User: The target is a GPW/gp25 family protein from Jatrophihabitans sp.

Target sequence: EDLDRSIRMVLLTAPGERLMRPDFGCRIWDLLFEPVTGNLLGLIAEAVRDSLARWEPRIVVDDVQPVIDADDAALIRITISYRVRVTNDRRNLVYPFYVIPHEPEV

Starting nanobody, numbered sequentially: QVKLQESGGGLVQPGESLTLSCAVSVRLSSFNVVGWYRQAPGKQREMVASINIVGREVYLDSVKGRFTVSRDNTKNTVKLQMNSLKPEDTAIYYCNAEKVGRTGLDEYWGQGTQVTVSS

This is the structural model for those sequences.
Amino acid sequence: EDLDRSIRMVLLTAPGERLMRPDFGCRIWDLLFEPVTGNLLGLIAEAVRDSLARWEPRIVVDDVQPVIDADDAALIRITISYRVRVTNDRRNLVYPFYVIPHEPEV
Amino acid sequence: QVKLQESGGGLVQPGESLTLSCAVSVRLSSFNVVGWYRQAPGKQREMVASINIVGREVYLDSVKGRFTVSRDNTKNTVKLQMNSLKPEDTAIYYCNAEKVGRTGLDEYWGQGTQVTVSS
């Protein structure tokens, strides 16, 4: 399997979703209902870095840049810049993460 | 303060073995990945072996089957067992640790230990 498919699999899996590996996945799914703020973007970046360091050992994550989509406030585009450890090849991957906006209460 | 200190390097003959050790000043569990890099004169530094917090190992293709990375959380050490050494394994070997956070990757490096395999 290629690295791109592996990275996406880690990010799309919530911990507990795999009965045989309940700790596999990424904790960004815990953030689904959080307000979209700079703090949320930081939490997303941390969760992505941690999960990939655990579950995709063949790469070094150089940068994780979550950005709110200009046209869709519920879409966070997560750009992951990484290197393949043994070859030093540099690659990028963009992962779309949709959050559920919380409506303001009056 | 995080400190990494390598030991175990030296001069050996082809086919011999060495064990490198890296003493770490904080608990190993505080790092996401630990491992070993090497740099020969005139070459770029390259990853040799790594082991992450869940025990998954990655090796450079040319050392697979000859080198084994391990960690001992009790002694707070990272080890590299190097068997069947060849002249092309001659390099300075560096212990490395990585800690991930919100804004980036924190990397920690030892001073390096020379391994020389006579030709």

Expert: All structures and binding changes here come from computer predictions of the interface, not from measurements.

User: Binder V58 rests against target P57 and R58, while binder G104 grazes target R49. True or false: V58P with G104H would cost predicted binding.

Expert: True, the predicted loss is large, and no reliable complex emerges. Proline may distort the CDR2 backbone, or histidine may crowd CDR3.

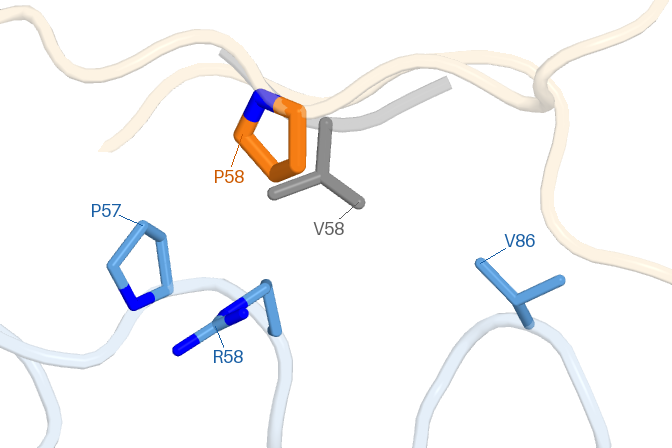
V58P near target P57, R58 and V86, with the old side chain gray, the new one orange and target residues blue. The close-ups each come from a single predicted structure, whose polar contacts are dashed; the description keeps to bonds found in a majority of the models.

User: Binder R56 contacts target W55 and P57, near the like-charged R21. Binder R102 touches target N39, G42 and L43 and salt-bridges E46. Are R56E and R102S likely to reinforce the interaction?

Expert: No, they likely undermine it, and the binder's placement becomes uncertain. Glutamate should suit R21, but any benefit may be outweighed by losing the arginines' contacts.

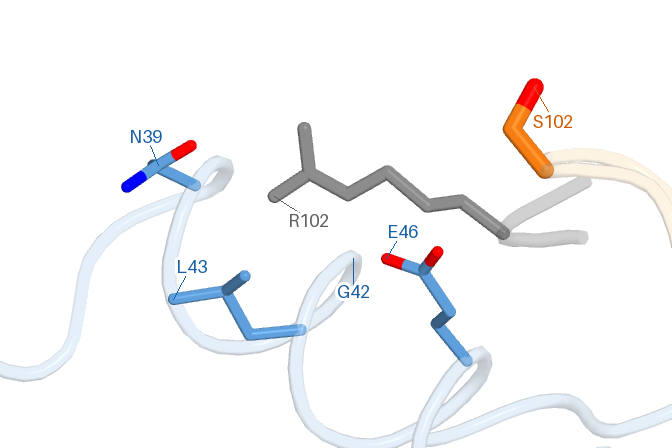
R102S near target N39, G42, L43 and E46.

User: Binder V100, in CDR3, lies against target R49. Could V100N boost affinity?

Expert: Yes, it likely does, making this variant the current lead. N100 keeps the R49 contact and hydrogen-bonds to target D50, although binder N32 loses its bond to D50 and binder R102 loses one to target N39. A polar side chain probably suits this charged stretch of helix.

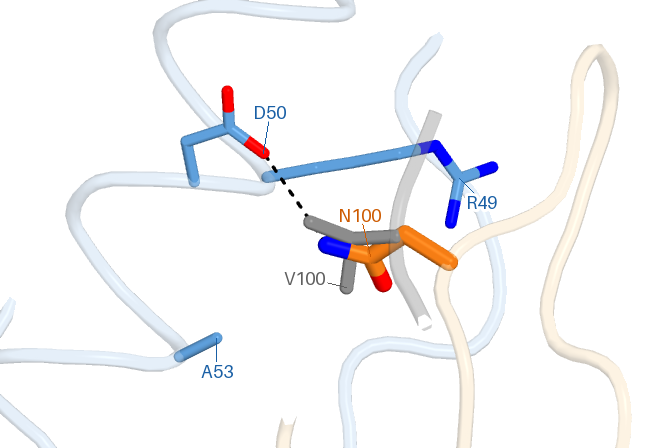
V100N near target R49, D50 and A53.

User: That N100 now touches target R49 and D50. True or false: N100T would cost predicted binding.

Expert: False, predicted binding stays about level, and the current lead keeps N100. Threonine contacts R49 without bonding to D50, while binder G101 regains a backbone hydrogen bond to R49. Being small and polar may matter more here than any particular bond.

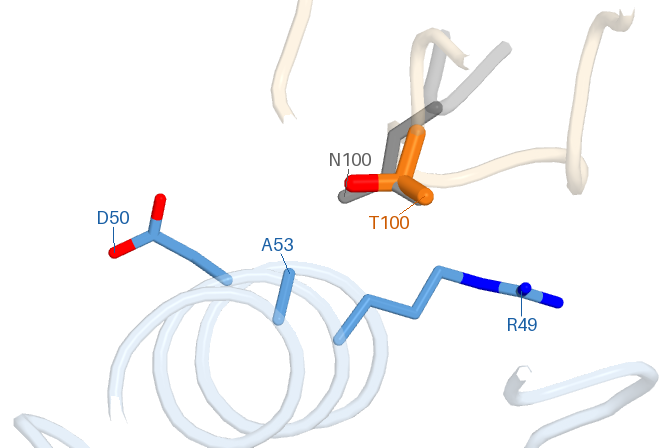
N100T near target R49, D50 and A53.

User: Binder G104 skims target R49, and binder L105 lightly touches target R49, V60 and V61. Are G104N and L105F likely to strengthen the interaction?

Expert: No, they likely weaken it greatly. F105 settles against V60 and N104 still only skims R49, but binder N100 loses its bond to target D50. The added bulk may shift CDR3.

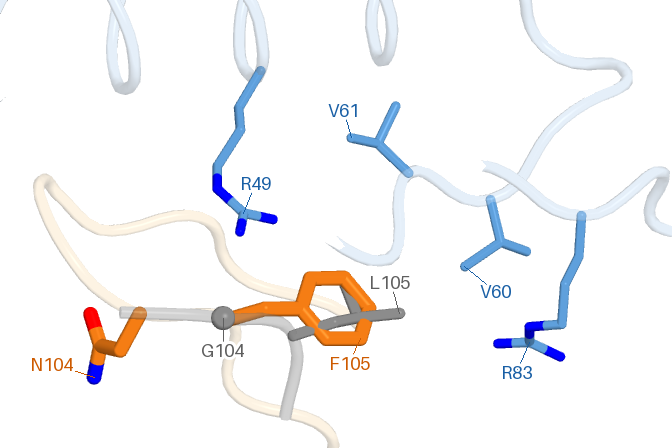
L105F and G104N near target R49, V60, V61 and R83.

User: Binder E107 forms a salt bridge with target R83. Could E107H raise affinity?

Expert: No, predicted affinity falls sharply, with no dependable binding arrangement. Histidine has no negative charge to offer R83, which suggests this salt bridge helps anchor CDR3.

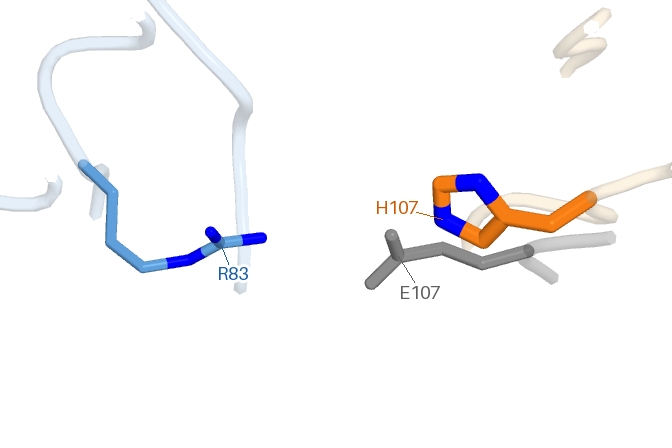
E107H beside target R83.

User: Back to binder L105, at the fringe of target R49, V60 and V61. True or false: L105F alone would cost predicted binding.

Expert: True, and heavily, leaving the docking unresolved. This swap is enough to do damage without G104N. Leucine's light contacts explain little, but it may help shape the loop in a way a rigid ring cannot.

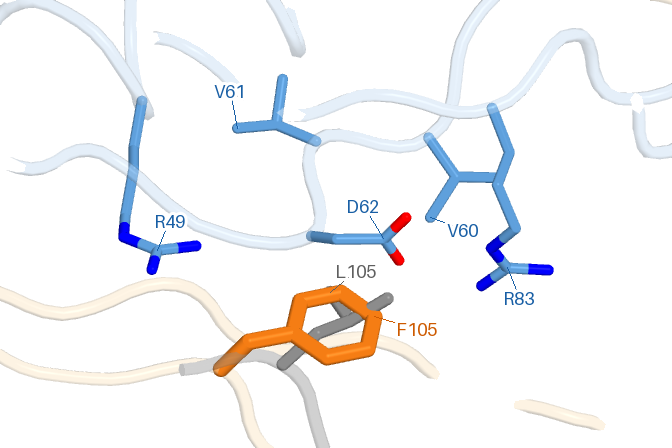
L105F near target R49, V60, V61 and R83.

User: Binder N52 hydrogen-bonds to the backbone of target A53 and R54. Is N52F likely to reinforce the interaction?

Expert: No, it likely undermines it severely, and no convincing complex forms. Asparagine's amide suits the exposed backbone at the end of a helix. Phenylalanine cannot make those bonds and may be too large.

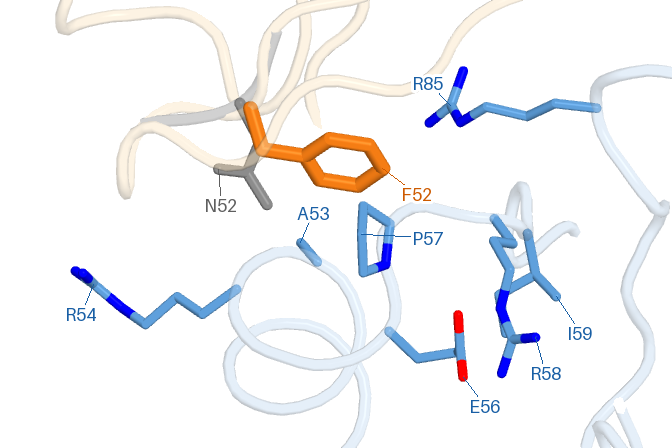
N52F, laid onto the earlier design's pose, near target A53, R54, P57 and R85.

User: Binder S50 brushes target R85, binder I53 leans on target R54, and binder E98 salt-bridges R85. Could S50D, I53L and E98P together boost affinity?

Expert: No, they likely reduce it drastically, and the binder finds no clear position. E98P is a plausible culprit, since proline removes the charge and restricts the backbone, but the swaps are not separated.

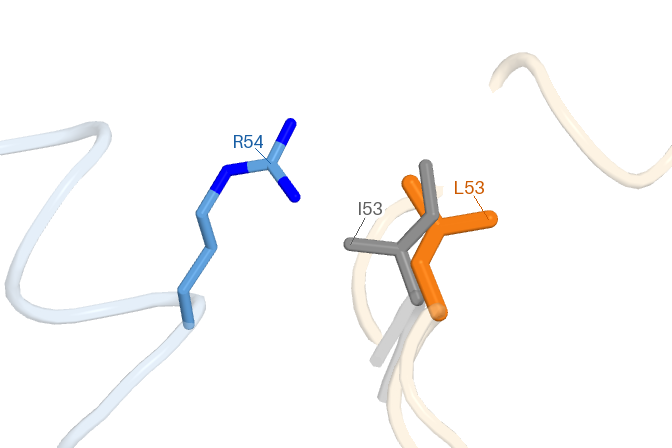
I53L, laid onto the earlier design's pose, beside target R54.

User: Binder S50 and G104 make only glancing contact, with target R85 and R49 respectively. True or false: S50D with G104N would cost predicted binding.

Expert: True, the predicted drop is steep and the modelled complex unreliable. An acid near R85 sounds attractive, but it may be awkwardly buried, or the loop may need glycine's flexibility.

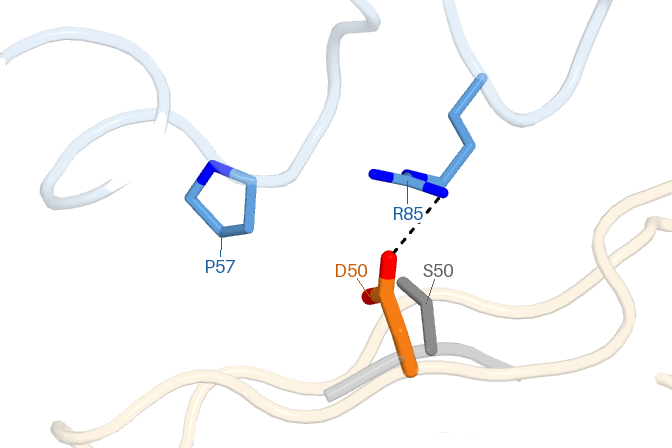
S50D near target P57 and R85.

User: In the current lead, binder V54 touches target R54, and binder G101 has no lasting contact. Are V54I and G101T likely to strengthen the interaction?

Expert: Yes, they likely do, and both carry forward into the current lead. I54 reaches target W55 as well as R54, T101 grazes target R49, and binder G104 gains a backbone hydrogen bond to R49. Extra nonpolar contact with tryptophan or a better-seated CDR3 could be responsible.

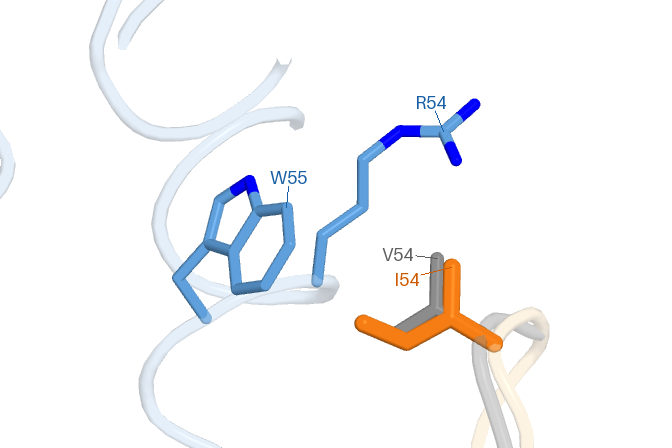
V54I beside target R54 and W55.

User: Binder N52 bonds to the backbone of target A53 and R54, and binder V58 covers target P57 and R58. Could N52I with V58S improve affinity?

Expert: No, expected affinity drops a long way, without a trustworthy pose. Isoleucine, like phenylalanine, lacks the hydrogen-bonding amide, while serine offers P57 less nonpolar surface. Either could hurt.

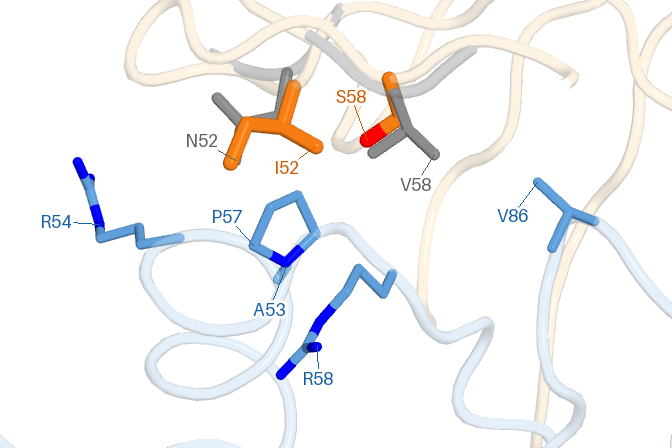
N52I and V58S, laid onto the earlier design's pose, near target A53, R54, P57 and R58.

User: Binder R56 lies along target W55 and P57, binder E98 pairs with target R85, and binder T103 skims target R49 and D63. True or false: R56Y, E98Y and T103E would cost predicted binding.

Expert: True, a great deal, and the interface cannot be placed with confidence. The acid facing R85 is gone again, and E103 may repel D63, though no swap can be blamed individually.

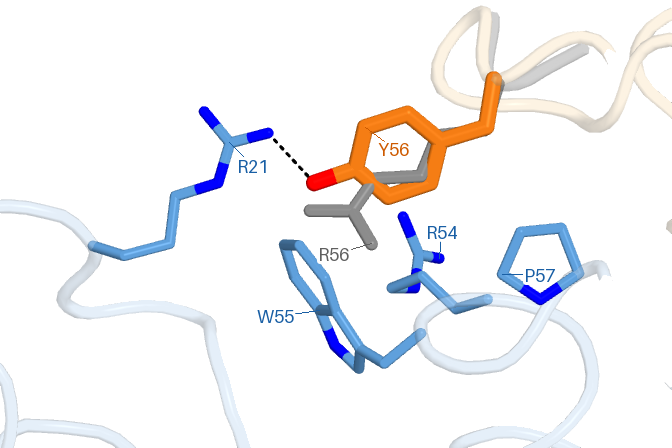
R56Y near target R21, R54, W55 and P57.

User: Binder V33 touches target R85, the backbone of binder G104 bonds to target R49, and binder E107 salt-bridges target R83. Are V33T, G104N and E107D likely to reinforce the interaction?

Expert: No, they likely weaken it. T33 still meets R85 and binder R102 gains contact with target E46, but N104 loses the backbone bond and D107 makes no steady contact. Aspartate has the charge for R83 but probably lacks the reach.

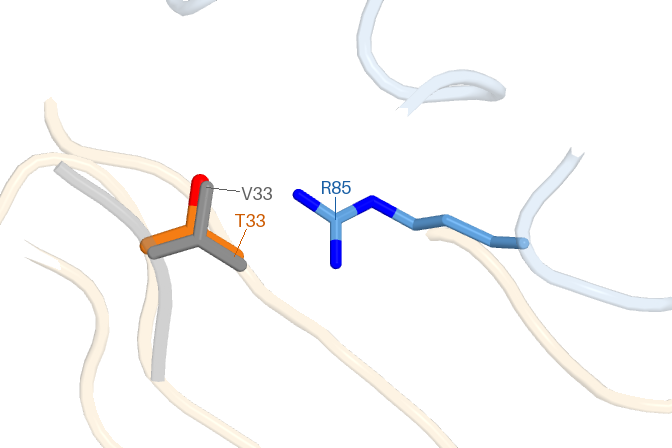
V33T beside target R85.

User: Binder L105 now brushes target R49, V60, V61 and R83. Could L105D boost affinity?

Expert: No, it likely reduces it sharply, with no settled binding mode despite the nearby arginines. Since both a charge and a ring fare poorly, this spot probably favors a nonpolar side chain of leucine's shape.

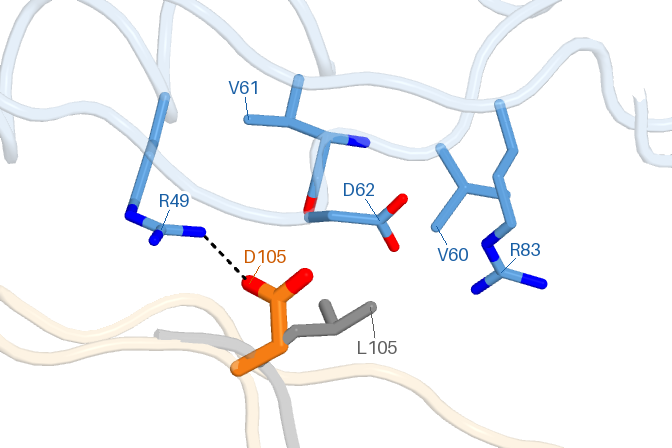
L105D near target R49, V60, V61 and R83.

User: Binder S30 has no steady contact, binder V33 touches target R85, and binder T103 grazes target R49 and D63. True or false: S30N, V33F and T103Y would cost predicted binding.

Expert: False, predicted binding improves, and all of them enter the current lead. N30 stays off the target, while F33 spans target A53, P57 and R85. Y103 lies against target G42, A45 and P66, and its backbone hydrogen-bonds to R49 and to the backbone of target V64. Binder N100 adds a bond to R49, and binder R102 regains its salt bridge with target E46. The rings probably fill shallow spaces among small residues, though their individual shares are unknown.

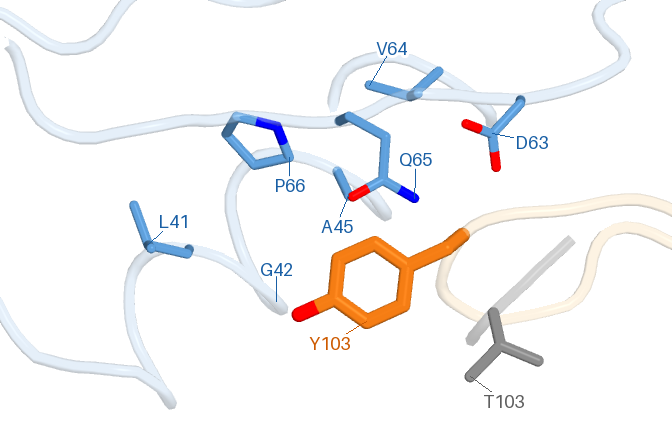
T103Y near target G42, A45, V64 and P66.

User: Binder F33 covers target A53, P57 and R85, binder R56 contacts target W55 and P57, and binder G104 bonds to target R49. Are F33M, R56I and G104R likely to strengthen the interaction?

Expert: No, they likely undermine it. M33 loses A53, I56 loses W55, and R104 merely brushes R49. Binder N52 gains contact with P57, but binder N100 drops a bond to R49, and binder Y103 loses target A45 and its bond to V64. The fit seems to loosen across the loops.

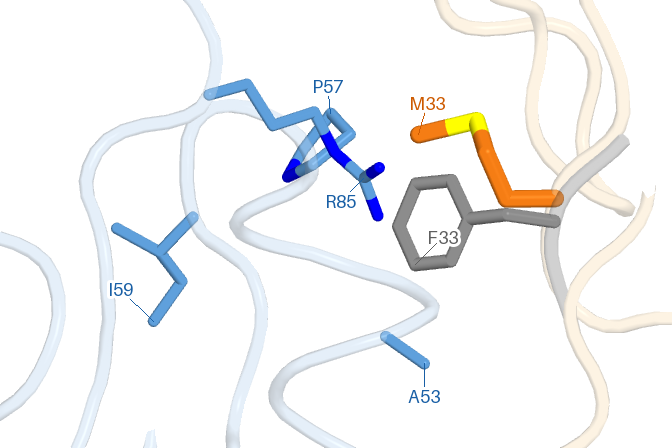
F33M near target A53, P57 and R85.

User: Binder I54 rests on target R54 and W55, binder N100 hydrogen-bonds to target R49, and binder R102 touches target G42 and salt-bridges E46. Could I54A, N100A and R102S raise affinity?

Expert: No, predicted affinity plunges, and no credible complex remains. Shortening these side chains together probably strips away too much packing and polar contact.

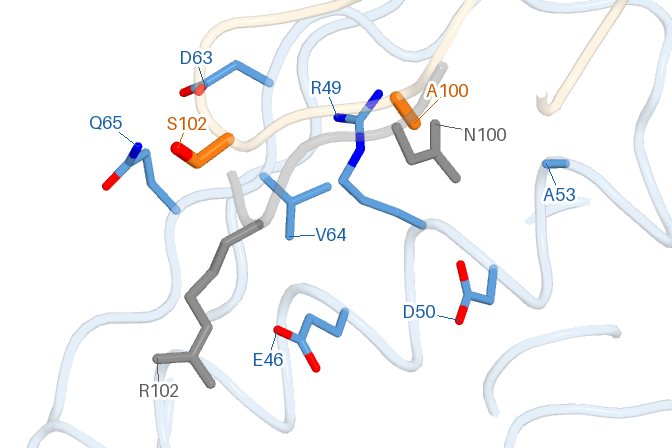
R102S and N100A, laid onto the earlier design's pose, near target E46, R49 and D50.

User: Which design comes out best, and what does this target want?

Expert: The best carries S30N, V33F, V54I, V100N, G101T and T103Y. It has a confidently modelled interface and is predicted to bind far better than the start.

Final sequence: QVKLQESGGGLVQPGESLTLSCAVSVRLSNFNFVGWYRQAPGKQREMVASINIIGREVYLDSVKGRFTVSRDNTKNTVKLQMNSLKPEDTAIYYCNAEKNTRYGLDEYWGQGTQVTVSS

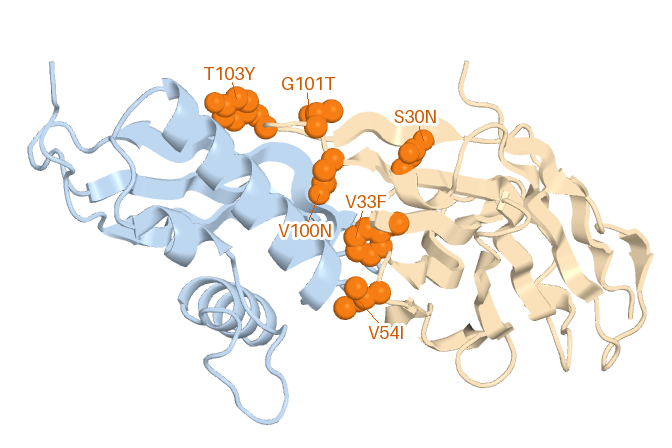
The whole final complex, with the target pale blue, the binder pale orange and side chains that differ from the start as orange spheres.

The predictions favor acids facing the target's arginines, with binder E98 at R85 and the long E107 at R83, and the basic binder R102 opposite target E46. They favor a small polar residue at binder position 100 beside target R49, and the amide of binder N52 against the backbone of target A53 and R54.

Nonpolar contact completes the predicted interface: binder I53, I54 and V58 line target R54, W55, P57 and R58, and binder M47 meets target R85 and V86. Aromatic rings are favored as a pair, with binder F33 over target A53, P57 and R85, and binder Y103 over target G42, A45 and P66.

The clearest things to avoid in the binder are phenylalanine at 52, phenylalanine or aspartate at 105, and histidine at 107. Variants replacing binder S50, R56, V58, E98, R102 or G104 also have weaker predicted binding, but always alongside other swaps, so the case for keeping each of those is less certain.